# Shaping a nanobody against acyl-coenzyme A thioesterase 13

An arginine sits near the start of the target chain, its long side chain tipped with a positive charge and rich in hydrogen-bond donors. It belongs to acyl-coenzyme A thioesterase 13 from Cucujiformia, a group of beetles, and the binder is a nanobody. All structures and outcomes here come from a computational model and have not been checked by experiment.

Target sequence: MSFGRTASQLNNYVKATKAFEKVLEKVTIISLEDGNCTAEMKVSKEHTNPLGGLHGGFSATLVDSISSFALVSHKNGAIPSVSVDIHITYLKGAKLDDEITIDARTIKTGKSLAFLEVLIKNKSTGELLVKGNHTKFFMHNI

Starting nanobody: QVQLVESGGGLVQAEGSLRLSCLVSGDDGKPFAYGWYRQAPGKQREFVARIVLMFIEMYADSVRGRFTISKDNSKKTLYLQMGSLQPEDTAVYYCRLVKSSEYWGQGTQVTVSS

Computed backbone of the complex, before any changes:
Amino acid sequence: MSFGRTASQLNNYVKATKAFEKVLEKVTIISLEDGNCTAEMKVSKEHTNPLGGLHGGFSATLVDSISSFALVSHKNGAIPSVSVDIHITYLKGAKLDDEITIDARTIKTGKSLAFLEVLIKNKSTGELLVKGNHTKFFMHNI
Amino acid sequence: QVQLVESGGGLVQAEGSLRLSCLVSGDDGKPFAYGWYRQAPGKQREFVARIVLMFIEMYADSVRGRFTISKDNSKKTLYLQMGSLQPEDTAVYYCRLVKSSEYWGQGTQVTVSS
Repeated sequence: MSFGRTASQLNNYVKATKAFEKVLEKVTIISLEDGNCTAEMKVSKEHTNPLGGLHGGFSATLVDSISSFALVSHKNGAIPSVSVDIHITYLKGAKLDDEITIDARTIKTGKSLAFLEVLIKNKSTGELLVKGNHTKFFMHNI
Repeated sequence: QVQLVESGGGLVQAEGSLRLSCLVSGDDGKPFAYGWYRQAPGKQREFVARIVLMFIEMYADSVRGRFTISKDNSKKTLYLQMGSLQPEDTAVYYCRLVKSSEYWGQGTQVTVSS
């Protein structure tokens, strides 16, 4: 499966959309293929909690959205789907101006369910900051 | 109601090119996916290419690098640009749209002669 301009197209979508995904406008999608999505972002003020660290809710949004993009790029994942659960483990914070990587992978697709994993790391150190698991349900009749 | 009408099929020599069109009429809203499928005689219908969420392009391995899917929203037309055609590409090509349900066109015949 080939996605020639797909990462560039997804980047344009998130910058132009008026939907909730607009919160990802400072995320740069690096690759999107074969059920995987890699992205990068510099932590800006709007991504921080009152203590100046990367907001846990924004991290959860990255897990939700970036893994969803990963899934639709999978050969078996281009079916409308909805979230069943998202489980987030917060291991370490990030600060304003830190660069982070977001790596989403489709772990498994069945007839009804897809299982996705997301790792958010500090780009410069490689240290794991957040681990997410996302289960989605395929809506075959939609 | 959504209706899909394919056109642009025909007879073409191997290594030739052809562009298929699929006119989408009716209220398509914001569909999840648009796609092209094909069915050769005696075989099951198979995936060729699709656009998901109006921008993610996906291709079957057998057509990768040779076919390009695109959509012109102002003309409500889905396209399949087919290059480097081979006799194995001979099939009826179907347009598909996925929204709350799936919709199919009637198909257009593509025949690639050697």

Numbering runs sequentially along each chain rather than following an antibody scheme. Each variant is compared with the baseline, the best design so far.

## The three binding loops

The model cannot place the starting nanobody on the target with confidence, so its residues have no dependable contacts. The first variant, Ile56Ser/Met58Trp/Lys99Ala, changes two residues in the CDR2 loop and one in CDR3. It is predicted to diminish binding. The placement stays uncertain, and no single mutation can be blamed.

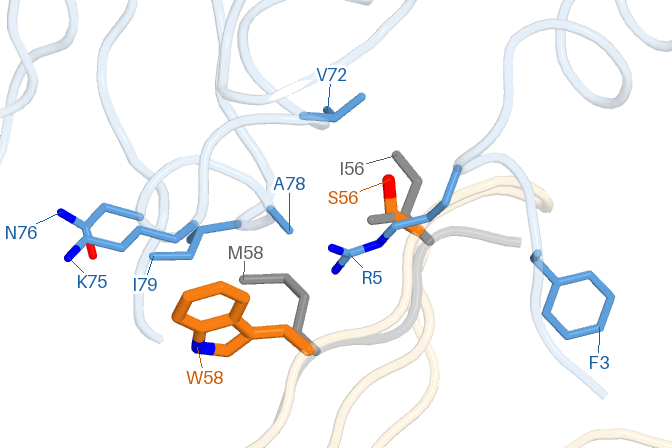
Ile56Ser and Met58Trp near target Arg5, Val72 and Ala78, with the old binder laid onto the new pose, old side chains in gray, new ones in orange and target residues in blue. Only one of the repeated predictions is pictured each time, with dashes for its possible hydrogen bonds; the text follows the consensus of the predictions, so the two can differ.

Ser100Leu swaps a small polar CDR3 residue for a greasy one. Predicted binding stays about the same, still without a reliable pose.

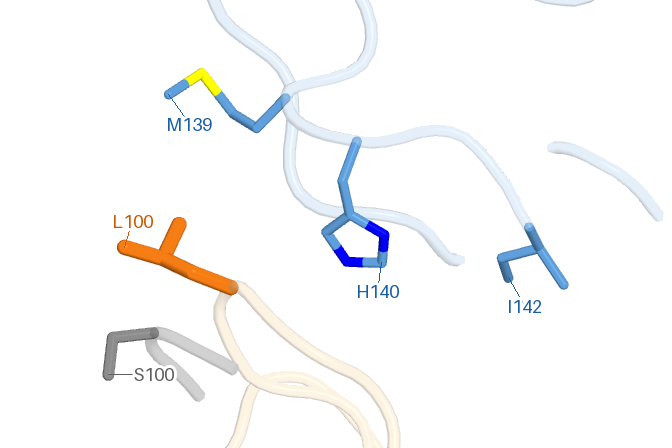
Ser100Leu beside target Met139, His140 and Ile142.

Phe32Tyr/Arg50Tyr/Ile56Gly adds a hydroxyl in CDR1 and removes a charge and a branched side chain from CDR2. The trio is expected to reduce affinity. With no trustworthy pose, contacts cannot say why.

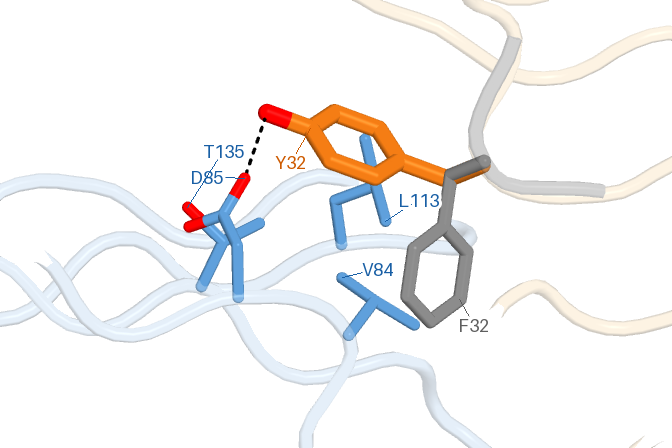
Phe32Tyr near target Val84, Asp85, Leu113 and Thr135, with the old binder laid onto the new pose.

Phe32Glu replaces the same CDR1 ring with an acid and is predicted to be harmful. Losing a hydrophobic surface may matter, though the placement remains unresolved.

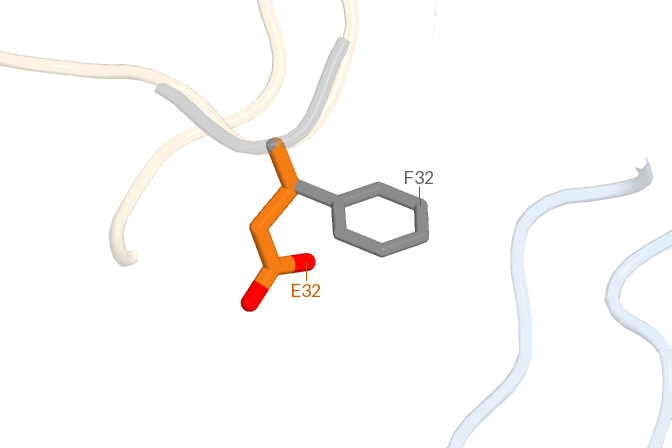
Phe32Glu, with the old binder laid onto the new pose and no target residue close enough to draw.

## CDR2 and the target's first helix

Ile56Leu/Glu57Thr/Ser101Gly alters two CDR2 residues and one in CDR3, none with an established partner. This variant is predicted to boost binding greatly, and it becomes the baseline.

A confident pose now appears. The binder's Leu56 rests against Leu32 on a target strand. Thr57 hydrogen-bonds to Arg5 and Gln9 on the target's first helix, also reaching Gln9 through its backbone, while Gly101 makes no lasting contact. A hydrophobic contact beside a cluster of hydrogen bonds could plausibly fix the loop in place, but the three mutations share the credit.

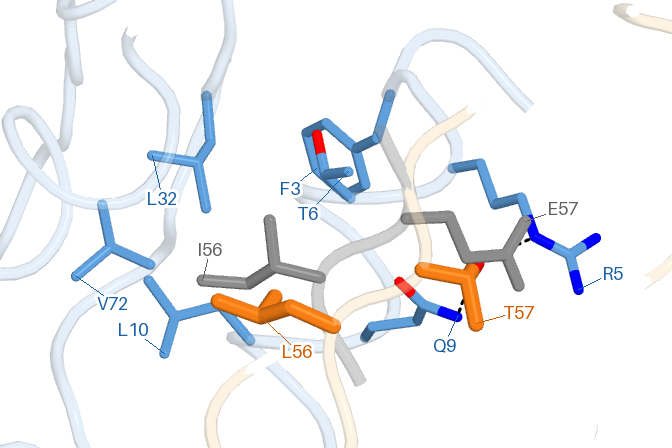
Ile56Leu and Glu57Thr among target Arg5, Thr6, Gln9, Leu10 and Leu32.

## The patch around target Val72 and Ala78

Ala33Thr changes a CDR1 residue that has no steady hold on the target. It is expected to enhance affinity and is carried forward.

Thr33 hydrogen-bonds to the backbone of Ala78 in a target loop. The binder's Phe32 gains contact with target Val72 and its Val52 with Ala78, although Met58 loses touch with Val72. The added hydroxyl probably helps seat the neighboring hydrophobic side chains.

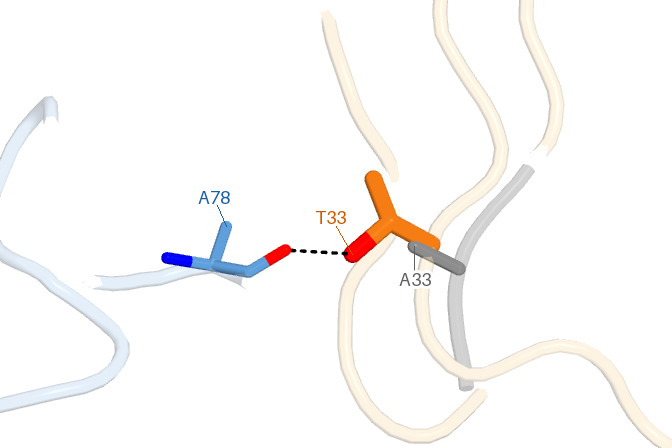
Ala33Thr next to target Ala78.

Next comes Phe32Leu/Val52Ala/Tyr59Trp. In the baseline, the binder's Phe32 lies against target Val72, Ala78, Ile79 and Pro80. Its Val52 touches Val72 and Ala78, and its Tyr59 leans on Arg5. The combination is predicted to diminish binding sharply, and the model no longer settles on a pose. Shrinking two side chains on one hydrophobic patch may leave a gap, but the bulkier tryptophan could also be responsible.

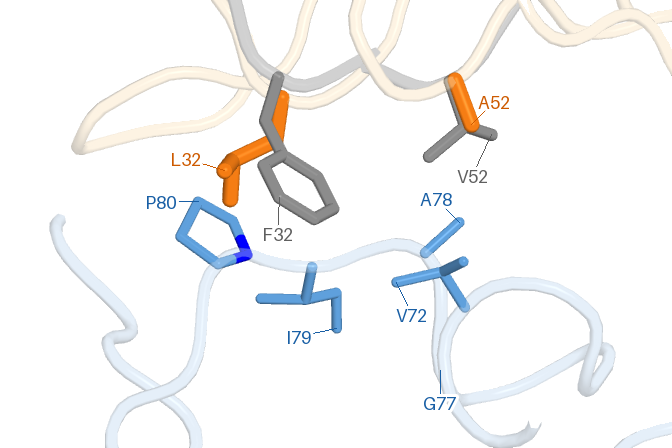
Phe32Leu and Val52Ala by target Val72, Ala78, Ile79 and Pro80, with the variant laid onto the earlier pose.

## The middle of CDR2

Leu53Arg puts a charge where the binder's leucine contacts target Phe69 and Val72. It is predicted to be harmless but no improvement, so leucine stays.

The arginine hydrogen-bonds to target Tyr13 and forms a salt bridge with Glu21, while the binder's Val52 loses contact with Val72. The polar gains seem roughly to offset the lost packing.

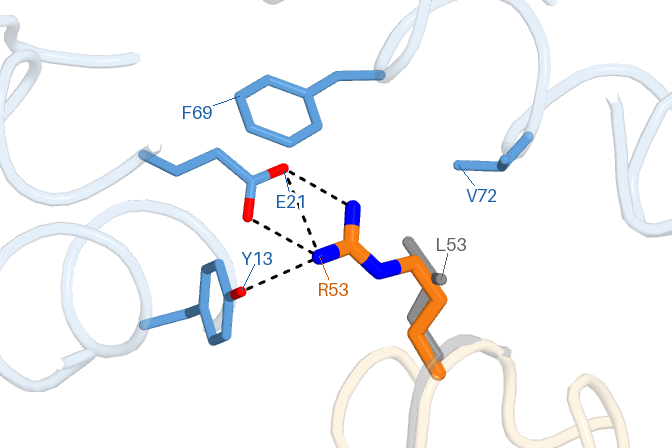
Leu53Arg with target Tyr13, Glu21, Phe69 and Val72.

Phe55Val removes a binder ring that spans target Gln9, Leu10 and Tyr13. Affinity is expected to fall.

Valine still touches Tyr13 and makes a backbone hydrogen bond to Gln9, but its neighbors rearrange. The binder's Leu56 trades target Leu32 for Gln9 and Leu10, Thr57 gains a backbone hydrogen bond to Thr6, and Leu53 loses Phe69 and Val72. The large ring likely both covers the helix and keeps the loop aligned.

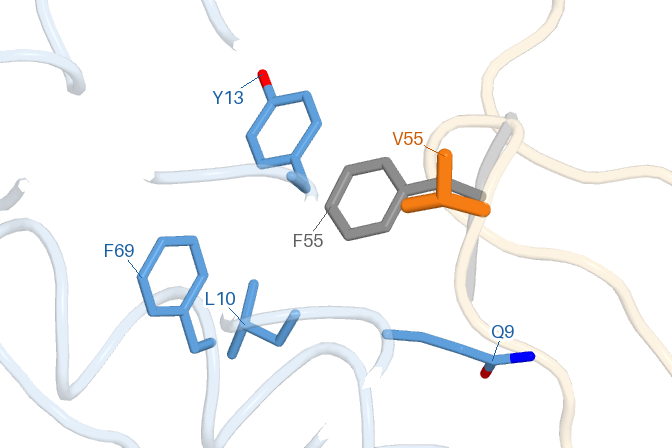
Phe55Val near target Gln9, Leu10, Tyr13 and Phe69.

Leu56Val shortens the binder side chain that touches target Thr6 and Leu32. The change is predicted to be very harmful, leaving no dependable pose. Valine branches close to the backbone, like the starting isoleucine, so leucine's shape and reach may matter more than greasiness alone.

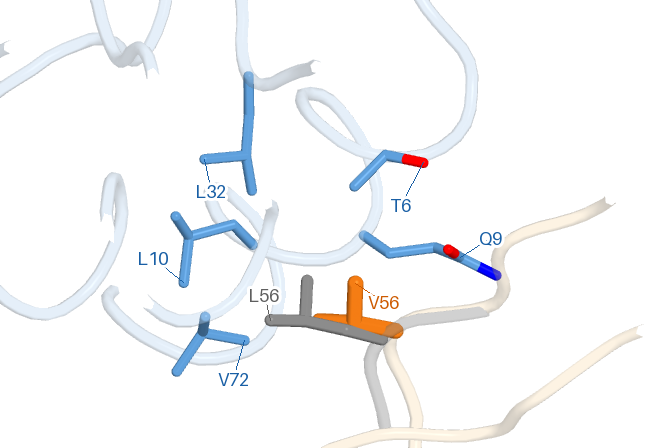
Leu56Val among target Thr6, Gln9, Leu10, Leu32 and Val72.

## CDR3 and the target's tail

Ser100Leu returns on the current baseline, where the binder's serine only grazes target His140. Again, predicted affinity is essentially unchanged, and serine is kept.

Leucine meets target Met139 and forms a backbone-to-backbone hydrogen bond with Asn141. These contacts near the chain's end may be too peripheral or mobile to count for much.

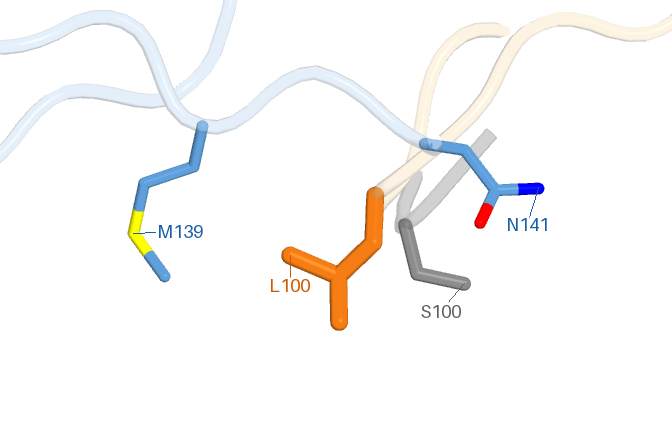
Ser100Leu beside target Met139 and Asn141.

## Hydrophobic contacts in CDR1 and CDR2

Phe32Pro replaces the binder ring that covers target Val72, Ala78, Ile79 and Pro80. The model predicts a large loss of binding.

Proline holds no steady contact, and the binder's added Leu56 contacts with Gln9 and Leu10 do not compensate. Every variant that replaces this phenylalanine has fared worse, suggesting that its broad, nonpolar face suits the patch. Proline may also distort CDR1.

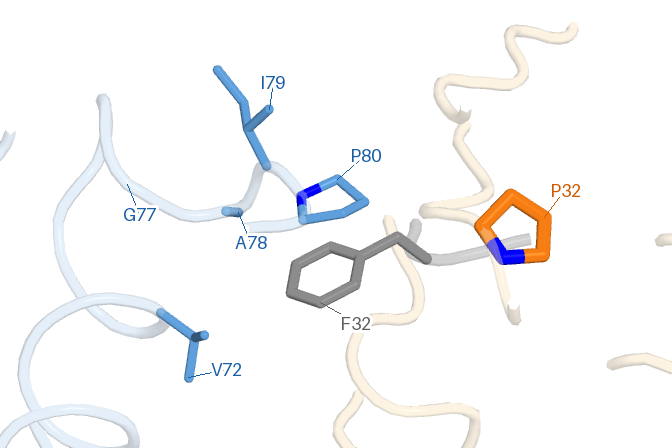
Phe32Pro by target Val72, Ala78, Ile79 and Pro80.

Leu56Pro revisits the binder residue lying against target Thr6 and Leu32. It is expected to reduce affinity severely, and the pose becomes unreliable. Like valine, proline lacks leucine's reach, and it also constrains the backbone beside Thr57.

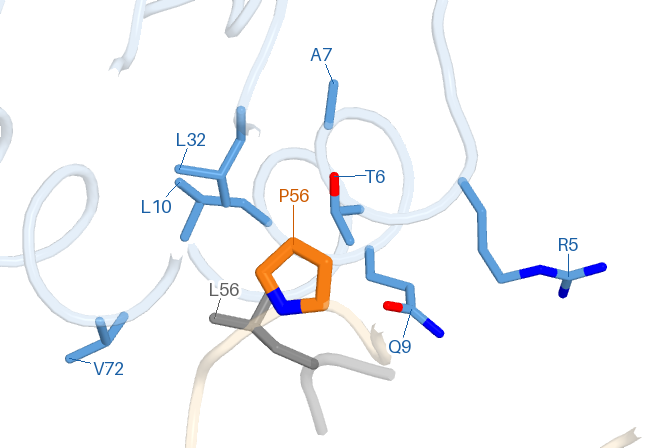
Leu56Pro near target Thr6, Gln9, Leu10 and Leu32, with the variant laid onto the earlier pose.

## Beside target Ser73

Met58Phe exchanges a flexible CDR2 side chain, which touches target Ser73, for an aromatic ring. It is predicted to be helpful and joins the baseline.

Phe58 keeps Ser73 and adds target Thr6, bridging two helices. The rigid ring probably fills that space better than methionine. The larger tryptophan appeared only alongside other mutations and without a firm pose, so it says little about size limits.

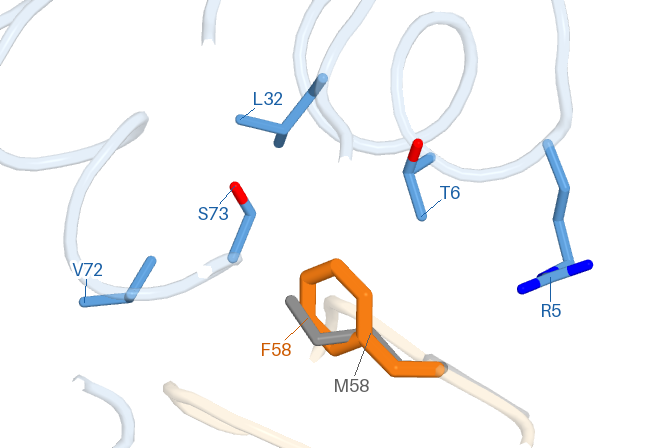
Met58Phe among target Arg5, Thr6, Leu32, Val72 and Ser73.

Phe58His puts a smaller, polar ring in place of the one touching target Thr6 and Ser73. Binding is predicted to diminish greatly.

Histidine hydrogen-bonds to the backbone of target Val72 and contacts Ser73 and Ala78, but no longer Thr6. The pose shifts, and the binder's Leu56 picks up Val72 while Leu53 loses it. Thr33's hydrogen bond to Ala78 and Thr57's backbone bond to Arg5 both disappear. Satisfying the polar ring appears to cost better interactions elsewhere.

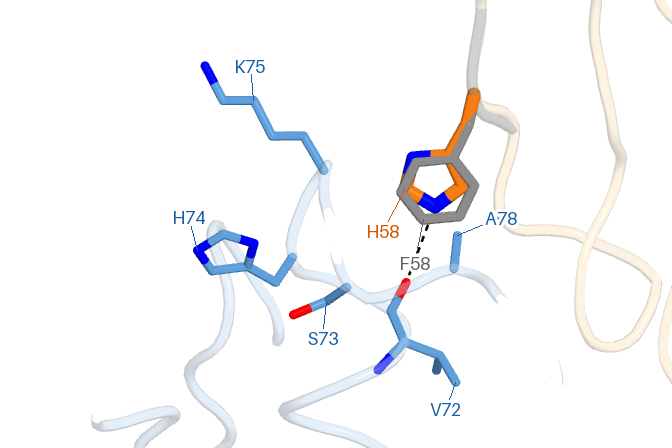
Phe58His near target Val72, Ser73 and Ala78, with the old binder laid onto the new pose.

## What the target wants

The best design carries Ala33Thr/Ile56Leu/Glu57Thr/Met58Phe/Ser101Gly. It has a confident modelled interface and is predicted to bind far better than the start.

Final nanobody: QVQLVESGGGLVQAEGSLRLSCLVSGDDGKPFTYGWYRQAPGKQREFVARIVLMFLTFYADSVRGRFTISKDNSKKTLYLQMGSLQPEDTAVYYCRLVKSGEYWGQGTQVTVSS

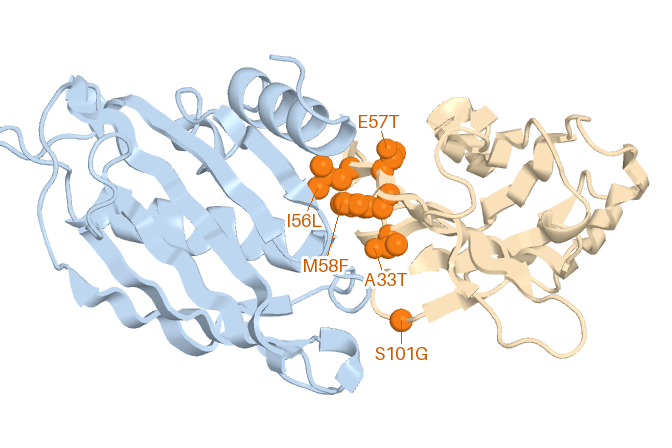
The final complex, with the target in pale blue, the binder in pale orange and side chains that differ from the start as orange spheres.

The predictions favor an interface carried by CDR1 and CDR2, with three phenylalanines. The binder's Phe32 covers the target patch from Val72 to Pro80, supported by Val52. Phe55 lies along Gln9, Leu10 and Tyr13, and Phe58 bridges Thr6 and Ser73. Position 56 favors a leucine that reaches target Leu32. Small polar side chains complete the fit, with Thr33 bonding to the target's Ala78 backbone and Thr57 to Arg5 and Gln9.

Binder position 53 accepts leucine or arginine, and position 100 serine or leucine. The binder's framework Arg64 sits near target Arg5, a possible repulsion that no variant tests. The predictions argue against shrinking the side chains at 32, 55 or 56, placing proline at 32 or 56, or putting histidine at 58. A new hydrogen bond is unlikely to help if it displaces the packing around it.